# A nanobody against a Lactobacillaceae bacteriocin immunity protein

The target was a bacteriocin immunity protein from Lactobacillaceae: MFKTADKRKYLLDFLEKHPNLNHDEKKVISDTINSLNEPKVLPYREMTAMTNELQKLSLYGKLSDDGKILLKQLNRSNWFFGLYYNIRFFG

The starting binder was a nanobody of 117 residues: QVQLQESGGGLVQPGGSLRLSCAASGFVSSIVLMRWYRQAPGEEREFVAFIVVRSGSTNYADSVKGRFTISRDNGKNTLYLQMNSLKPEDTAVYFCVAYTKEYPASWGQGTQVTVSS

Structure prediction before any mutation:
């Protein structure tokens, strides 16, 4: 769950399974996939940056139904904090 | 585990056309996404276009939309970039990149495109 390879695989799978993503969404996702292939990448930083871009698209009413699915999944995963936050664990 | 070989670059006059090829070999069934990048001397790499292999879904940089077309030949595992209405600002080394779920991305060696009068 915390490996760069896991995040890369997840995004590639999502892109493959959701051909109806719009131009802006495809660009954001593809750019993030590219960044996750760079040496010395901080995977959570890249995923957080992507989520912020998707949230901006949401604010402007530019998310497709599939983009909304992605953003919902990202918000549930806690990937954006660089650490796993679980309410049970941190109370 | 994927090897990429670009070809088709060269010298062309403004307004001309070139077709770049990127032949993929090795574990080609693992490829999910293929992209073209370009890089001019002293500049950062610039996204040009991509294609999602299974769906055929494409995306283009604004600077090339309407002039460049990305495509694939499923039978030959070859990615193409048809470049029409070429301008001097299209001058760059063009790279093909393949993305897989299990391994880091594979890059070609690049092919030079020069557009000058």
């Amino acid at each position: 769950m915390f490996k760069t390879a896991d995040k890369r695989k997840y995004l590639l799978d999502f892109l493959e399974k959701h051909p109806n993503l719009n131009h802006d969404e495809k660009k954001v996702i593809s750019d993030t996939i590219n960044s996750l292939n760079e040496p010395k990448v901080l995977p959570y930083r890249e995923m957080t940056a992507m989520t912020n871009e998707l949230q901006k698209l949401s604010l402007y009413g530019k998310l497709s139904d599939d983009g909304k699915i992605l953003l919902k999944q990202l918000n549930r995963s806690n990937w954006f904090f660089g650490l796993y936050y679980n309410i049970r664990f941190f109370g | 585990q994927v090897q990429l070989q670009e070809s088709g670059g060269g010298l062309v006059q403004p307004g001309g056309s070139l077709r770049l090829s990127c032949a993929a070999s090795g574990f080609v069934s693992s490829i999910v996404l293929m992209r073209w990048y370009r890089q001019a001397p002293g500049e950062e790499r610039e996204f040009v276009a991509f294609i999602v292999v299974r769906s055929g879904s494409t995306n283009y940089a604004d600077s090339v939309k309407g002039r460049f077309t990305i495509s694939r030949d499923n039978g030959k595992n070859t990615l193409y970039l048809q470049m029409n209405s070429l301008k001097p600002e299209d001058t760059a080394v063009y790279f093909c990149v393949a993305y897989t779920k299990e391994y880091p991305a594979s890059w070609g060696q690049g092919t030079q495109v020069t557009v000058s009068s």

The site was a mostly helical surface, where target Leu12, Leu15 and Ile33 formed a hydrophobic patch among charged and polar residues. The nanobody's binding loops, CDR1 to CDR3, covered it: CDR1 lay on the patch, CDR2 reached target Glu16, His23 and Lys26, and CDR3 spanned target Lys9 and Asn37.

All structures and binding effects described here were predicted by computation, not measured. Numbering is sequential along each chain, with no antibody scheme. Changes always refer to the binder, and each mutant was compared with the best design up to that point, called the parent sequence.

## The charged rim and the hydrophobic patch

For the V32K, R54N, K101N and P104D mutant, predicted affinity fell far below that of the parent sequence. Binder Arg54 had formed a salt bridge with target Glu16, and binder Lys101 with target Asp13 and Glu16. Neutral asparagines cannot replace such pairs, which may have mattered, but no reliable pose emerged to confirm it.

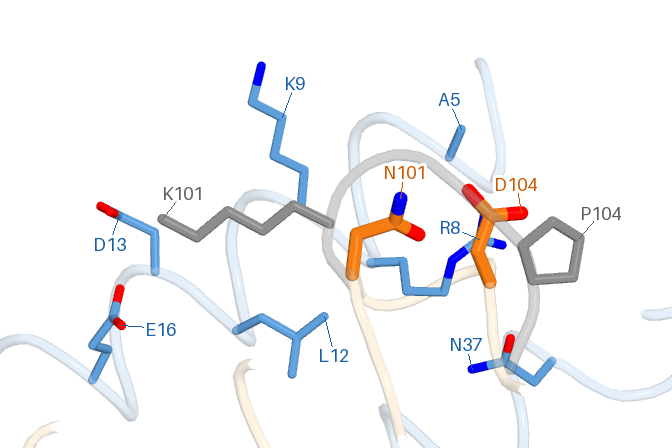
K101N and P104D laid onto the parent's pose near target Asp13, Glu16 and Asn37, with old side chains gray, new ones orange and target residues blue. Throughout, dashed lines are the polar contacts of just the one model drawn; the discussion ignores those that don't recur across predictions.

Introducing R54F, S57N and E102I gave a steep decline in modelled binding. Hydrophobic side chains replaced the binder's salt-bridge partners for target Glu16 and Lys9, while asparagine replaced the serine hydrogen-bonded to target Lys26. The mutant could not be placed with confidence, so poorer charge matching was only a possible cause.

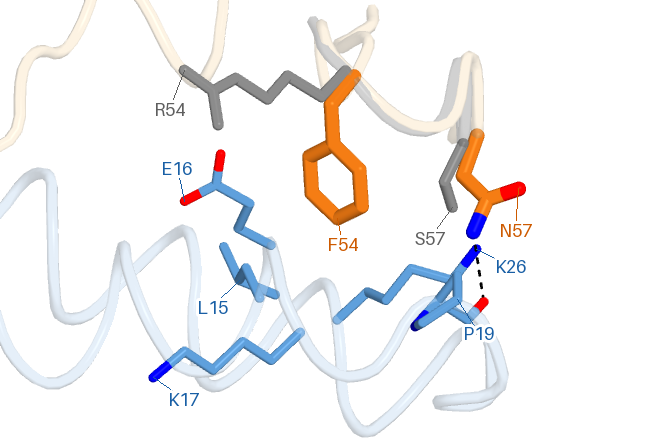
S57N and R54F beside target Glu16, Pro19 and Lys26.

R35Y, P104Q and A105Y together greatly weakened predicted affinity. In CDR1, Arg35 had hydrogen-bonded to target Ser30 and paired with target Asp31, while Ala105 in CDR3 rested against target Asn37. Tyrosines may have been too bulky here, although the mutant's placement was uncertain.

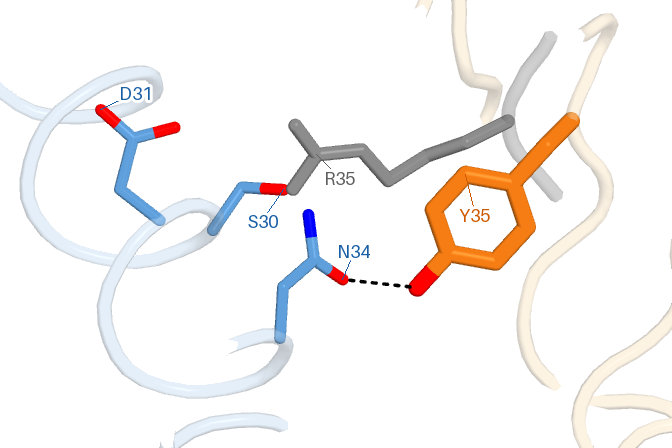
R35Y beside target Ser30, Asp31 and Asn34.

For the L33F, F50L and Y99V mutant, computed affinity dropped sharply. Binder Leu33 and Tyr99 had covered the hydrophobic patch, and binder Phe50 had lain against target Lys26 and Ser30. The replacements were hydrophobic but differently shaped, which suggested a poorer fit; no dependable pose was available to check.

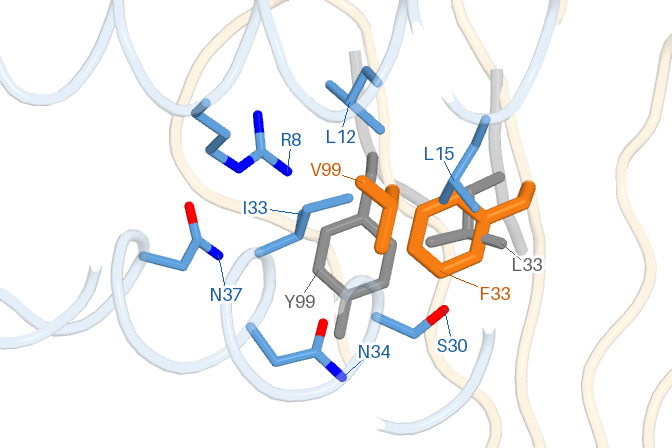
L33F and Y99V near target Leu12, Leu15, Ile33 and Asn37.

## The CDR2 edge and the CDR3 contacts

Introducing S55T, T58Q and P104G improved predicted binding. Binder Ser55 had only grazed target Pro19, whereas threonine, with its extra methyl group, settled against target Glu16 and Pro19. Binder Gln58 kept the backbone hydrogen bond to target Lys26, Gly104 stayed peripheral, and Tyr99 gained packing against target Asn34. Closer packing plausibly helped, though no change was isolated. All three entered the parent sequence.

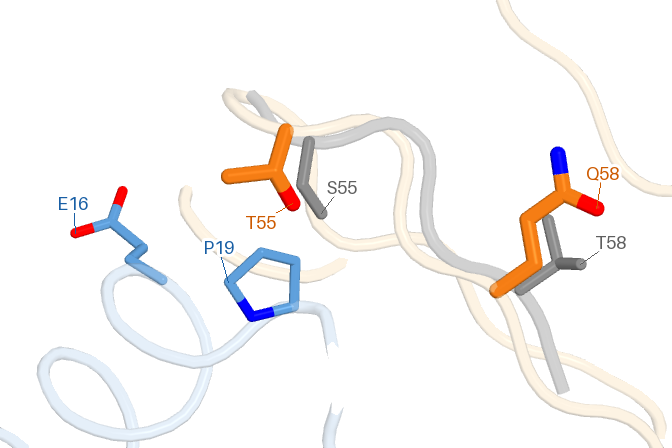
S55T and T58Q, shown with target Glu16 and Pro19.

F50S, S57M and K101Y severely weakened expected affinity. They removed the binder's ring against target Lys26 and Ser30, its serine bonded to target Lys26, and its lysine paired with target Asp13 and Glu16. With no trustworthy pose, the loss could not be apportioned.

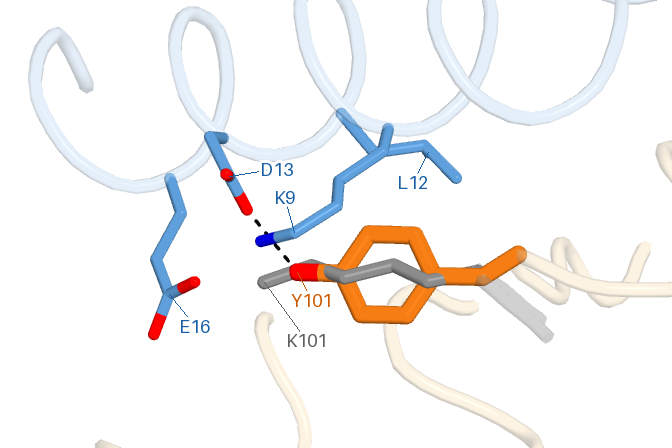
K101Y among target Lys9, Leu12, Asp13 and Glu16.

For the Q58T, Y99D and K101Y mutant, predicted affinity rose greatly. In CDR3, Asp99 gave up the tyrosine's contacts with target Ile33 and Asn34, stayed against target Leu12 and hydrogen-bonded to target Asn37. Binder Tyr101 lacked the lysine's salt bridges, but lay against target Lys9 and bonded through its backbone to target Arg8. The restored Thr58 kept the backbone bond to target Lys26.

Elsewhere, binder Arg35 shifted its hydrogen bonding from target Ser30 to Asn34, framework Asp62 bonded to target His23, and binder Leu33 lost touch with target Ile33. A small acid at position 99 may have suited the nearby target Arg8 and let the interface reseat. K101Y had also been in the preceding mutant, so its companions evidently mattered. This design became the parent sequence.

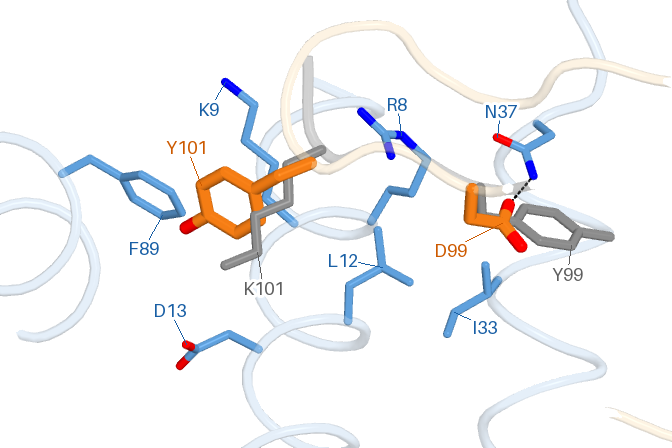
K101Y and Y99D near target Arg8, Lys9, Leu12 and Asn37.

Introducing F50Y, S57D and D99E brought a decline in computed binding. Binder Tyr50 kept the phenylalanine's contacts, while Asp57 and Glu99 gained salt bridges to target Lys26 and Arg8, respectively. Binder Arg35, however, moved its hydrogen bond from target Asn34 back to Ser30. The contacts did not clearly explain the decline, and new salt bridges were no guarantee of improvement.

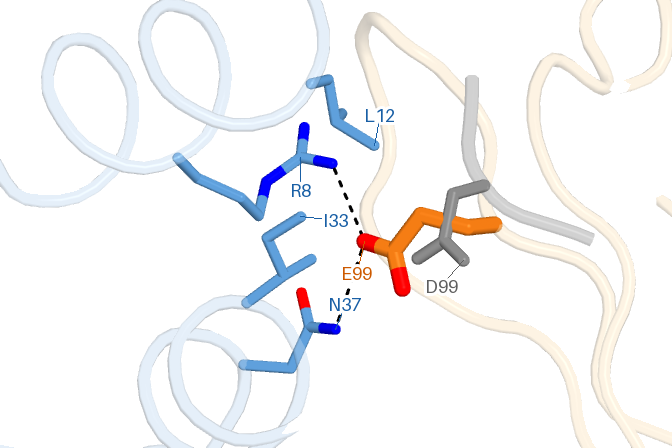
D99E among target Arg8, Leu12, Ile33 and Asn37.

S57F, T58D, Y101D and G104I greatly reduced predicted affinity. The binder lost the hydroxyl that had bonded to target Lys26 and the tyrosine that had lain on target Lys9. Either could have mattered, but the mutant found no well-defined position on the target.

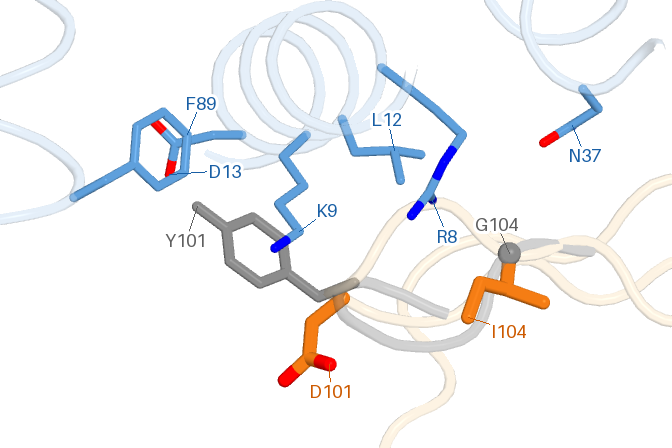
Y101D and G104I laid onto the parent's pose near target Arg8, Lys9, Asp13 and Asn37.

For the T55V, S57R, Y101N and G104Y mutant, modelled affinity fell steeply. Binder Thr55 and Gly104 had made only glancing contact, but Ser57 and Tyr101 were again replaced. An arginine near target Lys26 might have been repelled, an inference with no secure pose behind it.

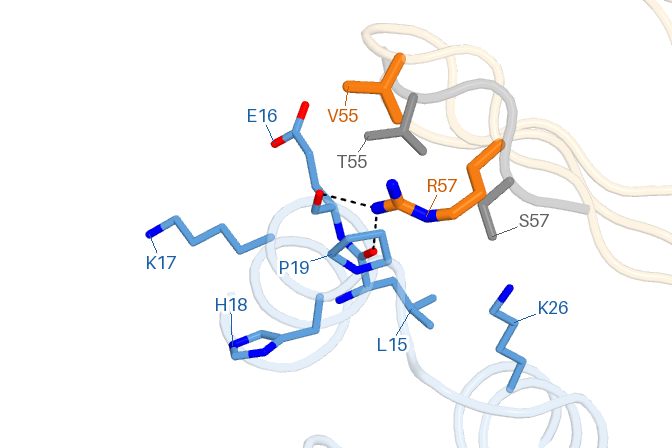
S57R and T55V near target Glu16, Pro19 and Lys26.

Introducing L33F, R54Q, N59R and D99S produced a large loss of predicted binding. Binder Leu33 had touched target Leu12 and Leu15, while Arg54, Asn59 and Asp99 had hydrogen-bonded to target Glu16, His23 and Asn37, respectively. With every loop altered and the resulting pose unreliable, no single cause could be named.

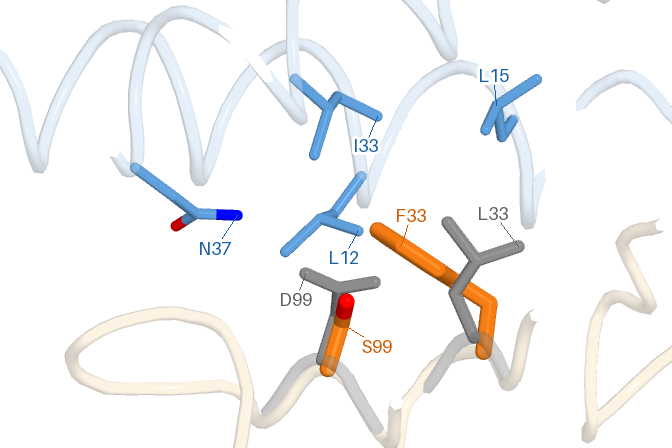
L33F and D99S laid onto the parent's pose near target Leu12, Leu15, Ile33 and Asn37.

## Around target Glu16 and Arg8

V52L, R54K, T55S and G104P weakened expected affinity. Binder Leu52 added contact with target Leu15, but Lys54 lacked the arginine's salt bridge to target Glu16. Binder Leu33 and Ser57 also lost their packing against target Leu15 and Pro19, respectively. These losses may have outweighed a regained backbone bond from binder Ala105 to target Asn37.

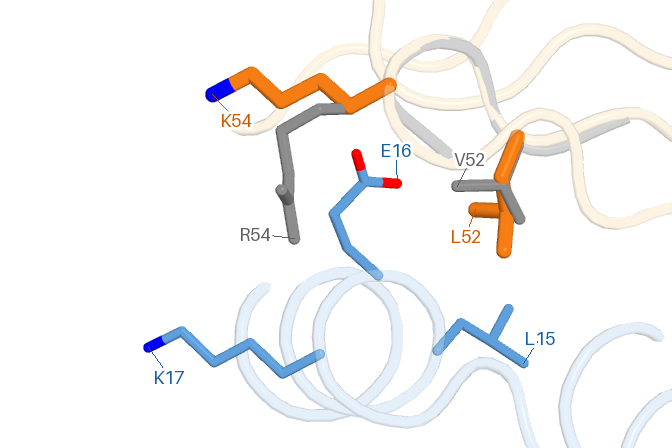
V52L and R54K beside target Leu15, Glu16 and Lys17.

For the V32F, R54G and A105S mutant, predicted affinity was far lower. The nanobody adopted a different pose, with position 32 leaving target Leu12 for target Leu15, Lys26 and Ser30. Binder Gly54 made no lasting contact, and Ser105 lay away from target Asn37. Added bulk in CDR1 and a lost hold on target Glu16 could both have driven the shift.

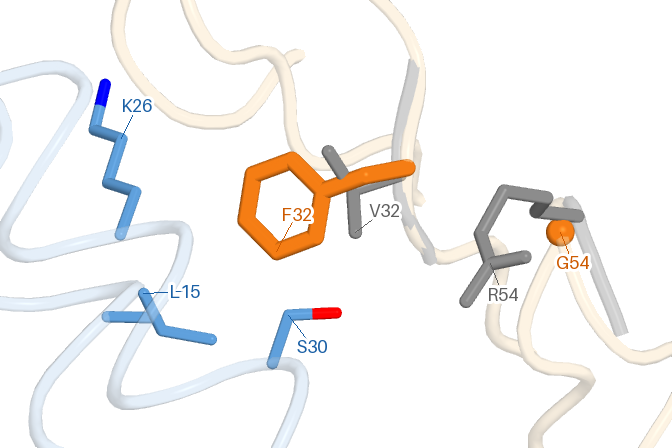
V32F and R54G, with the old binder laid onto the new pose near target Leu15, Lys26 and Ser30.

Introducing V32I, T58E and Y103D caused no real shift in computed binding. Binder Ile32 still rested on target Leu12, and position 103 still only brushed target Arg8. Binder position 58 bonded to target Lys26 through its backbone, which probably explained why glutamate was tolerated. The parent sequence was retained.

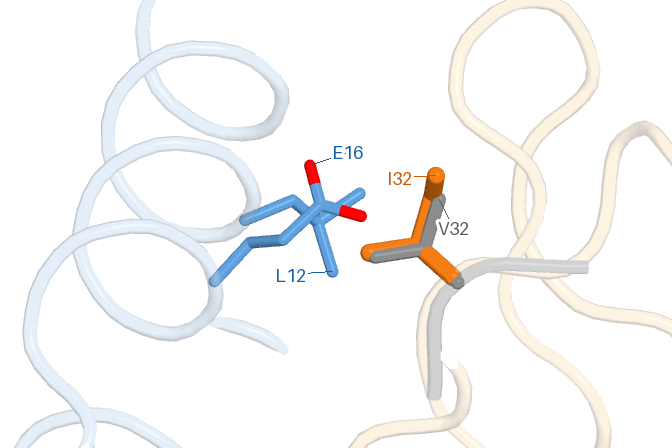
V32I beside target Leu12 and Glu16.

R54K, T100Q and G104P left predicted affinity about as it was. Binder Lys54 touched target Glu16 without the arginine's salt bridge or hydrogen bond, and Gln100 kept the backbone bond to target Arg8. New backbone bonds, from binder Tyr103 to target Arg8 and binder Ala105 to target Asn37, may have compensated. The mutant was not adopted.

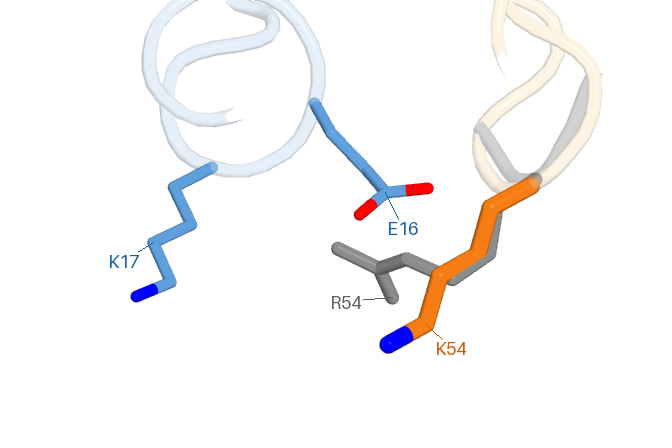
R54K beside target Glu16 and Lys17.

For the R54K, D99E and T100R mutant, modelled affinity fell. Binder Lys54 again kept only packing against target Glu16, and Arg100 preserved the backbone bond to target Arg8. As before, binder Glu99 reached target Arg8 and Ile33 while binder Arg35 switched its hydrogen bonding from target Asn34 to Ser30. The recurrence suggested that the longer acid seated the binder less favorably, though it was never tested alone.

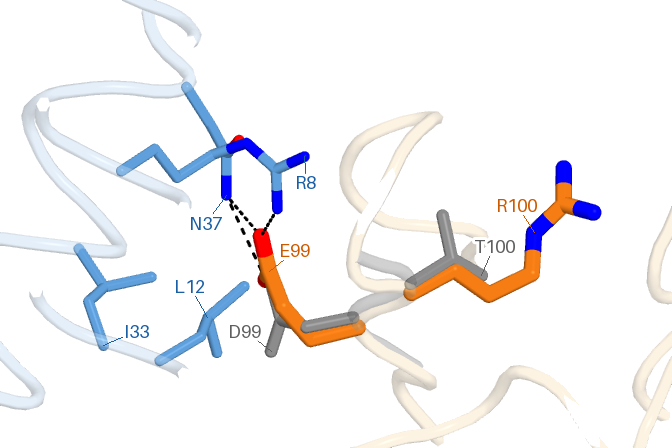
D99E and T100R near target Arg8, Leu12, Ile33 and Asn37.

## The aromatic contacts and their neighbors

Introducing R35N, Y101N, E102D and A105P led to a steep decline in predicted binding. Binder Asn35 lost the hold on target Asn34, Asn101 scarcely reached target Lys9, and Asp102 lost the salt bridge to that lysine. Binder Pro105 stayed against target Asn37. The other replacements appeared too short to reach their partners.

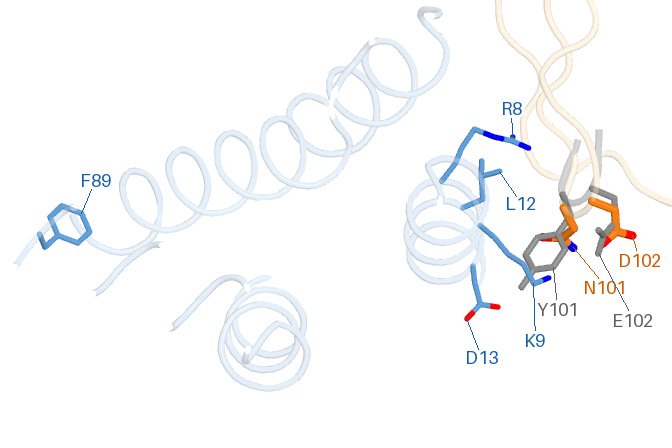
Y101N and E102D near target Arg8, Lys9 and Asp13.

F50T, D99E, Y101M and Y103F sharply weakened computed affinity. The binder lost the aromatic residues that had met target Leu15, Lys26 and Ser30 in CDR2 and target Lys9 in CDR3, and its acid at position 99 was lengthened. Poorer packing was plausible, but no convincing pose was obtained.

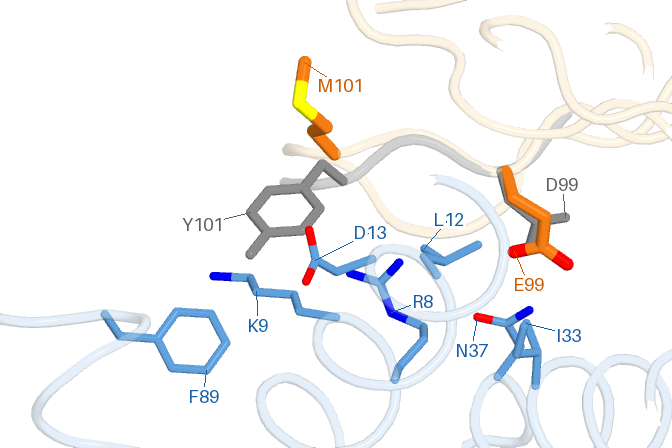
Y101M and D99E laid onto the parent's pose near target Arg8, Lys9, Leu12 and Asn37.

For the V32K, F50Y, R54K and G104P mutant, predicted affinity rose. Binder Lys32 exchanged the valine's contact with target Leu12 for a salt bridge to target Glu16, against which binder Lys54 now only packed. Binder Tyr50 kept the ring's contacts, and Pro104 remained marginal. Binder Asp99 gained a salt bridge to target Arg8, and Thr55 and Tyr103 settled against target Glu16 and Asn37, respectively, although binder Glu102 lost its pairing with target Lys9.

Because R54K and G104P had appeared together without a predicted gain, V32K or F50Y seemed the likelier contributor, with Lys32 perhaps taking over the charge pairing of Arg54. Neither was isolated, and all four changes were kept.

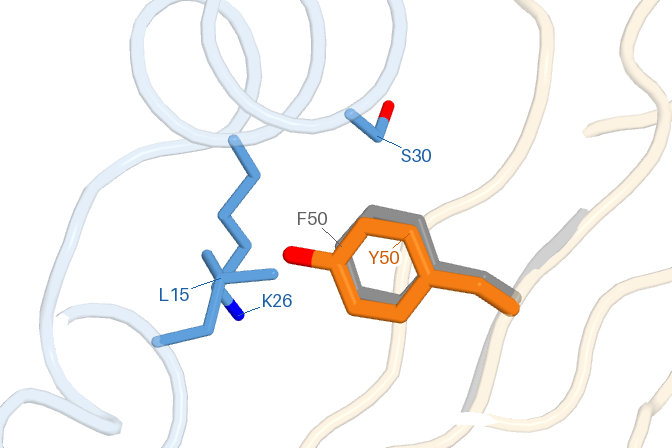
F50Y beside target Leu15, Lys26 and Ser30.

## The whole interface

That mutant was the best design overall: QVQLQESGGGLVQPGGSLRLSCAASGFVSSIKLMRWYRQAPGEEREFVAYIVVKTGSTNYADSVKGRFTISRDNGKNTLYLQMNSLKPEDTAVYFCVADTYEYPASWGQGTQVTVSS

It differed from the start by V32K, F50Y, R54K, S55T, Y99D and K101Y, positions 58 and 104 having reverted. Its interface was confidently modelled, and it was predicted to bind far better than the starting nanobody.

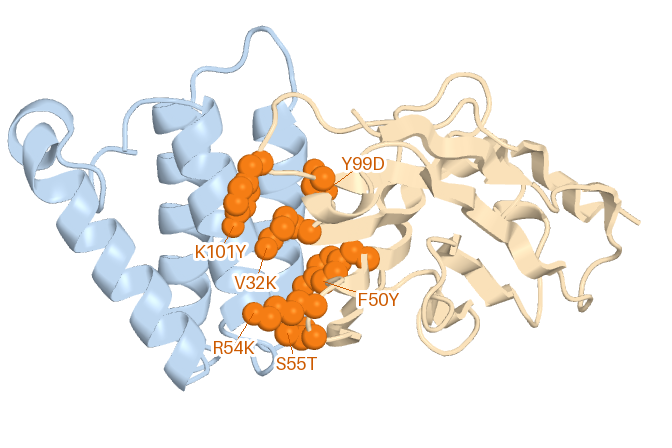
The final complex, with the target pale blue, the binder pale orange and side chains that differ from the start as orange spheres.

At the center of the site, the predictions favored binder Leu33 on target Leu12 and Leu15, an aromatic ring at binder position 50, and binder Arg35 and Tyr37 hydrogen-bonded to target Asn34. They favored a positive partner for target Glu16, supplied from binder position 32 or 54, with Thr55 alongside. The small polar Ser57 and Asn59 of CDR2 suited target Pro19, His23 and Lys26.

In CDR3, the favored combination was a short acid at position 99, between target Arg8 and Asn37, and tyrosine at 101, against target Lys9 and Asp13. Binder positions 58, 100, 102 and 105 contributed backbone hydrogen bonds, and those at 58 and 100 survived several side-chain changes.

The predictions disfavored combinations that enlarged binder Leu33, removed the ring at 50, replaced Arg35 or Ser57, put a neutral residue at 54, or lengthened Asp99 to glutamate. Since every mutant carried several changes, these preferences were inferred from groups: V32K and K101Y each appeared both in a large predicted loss and in the best design.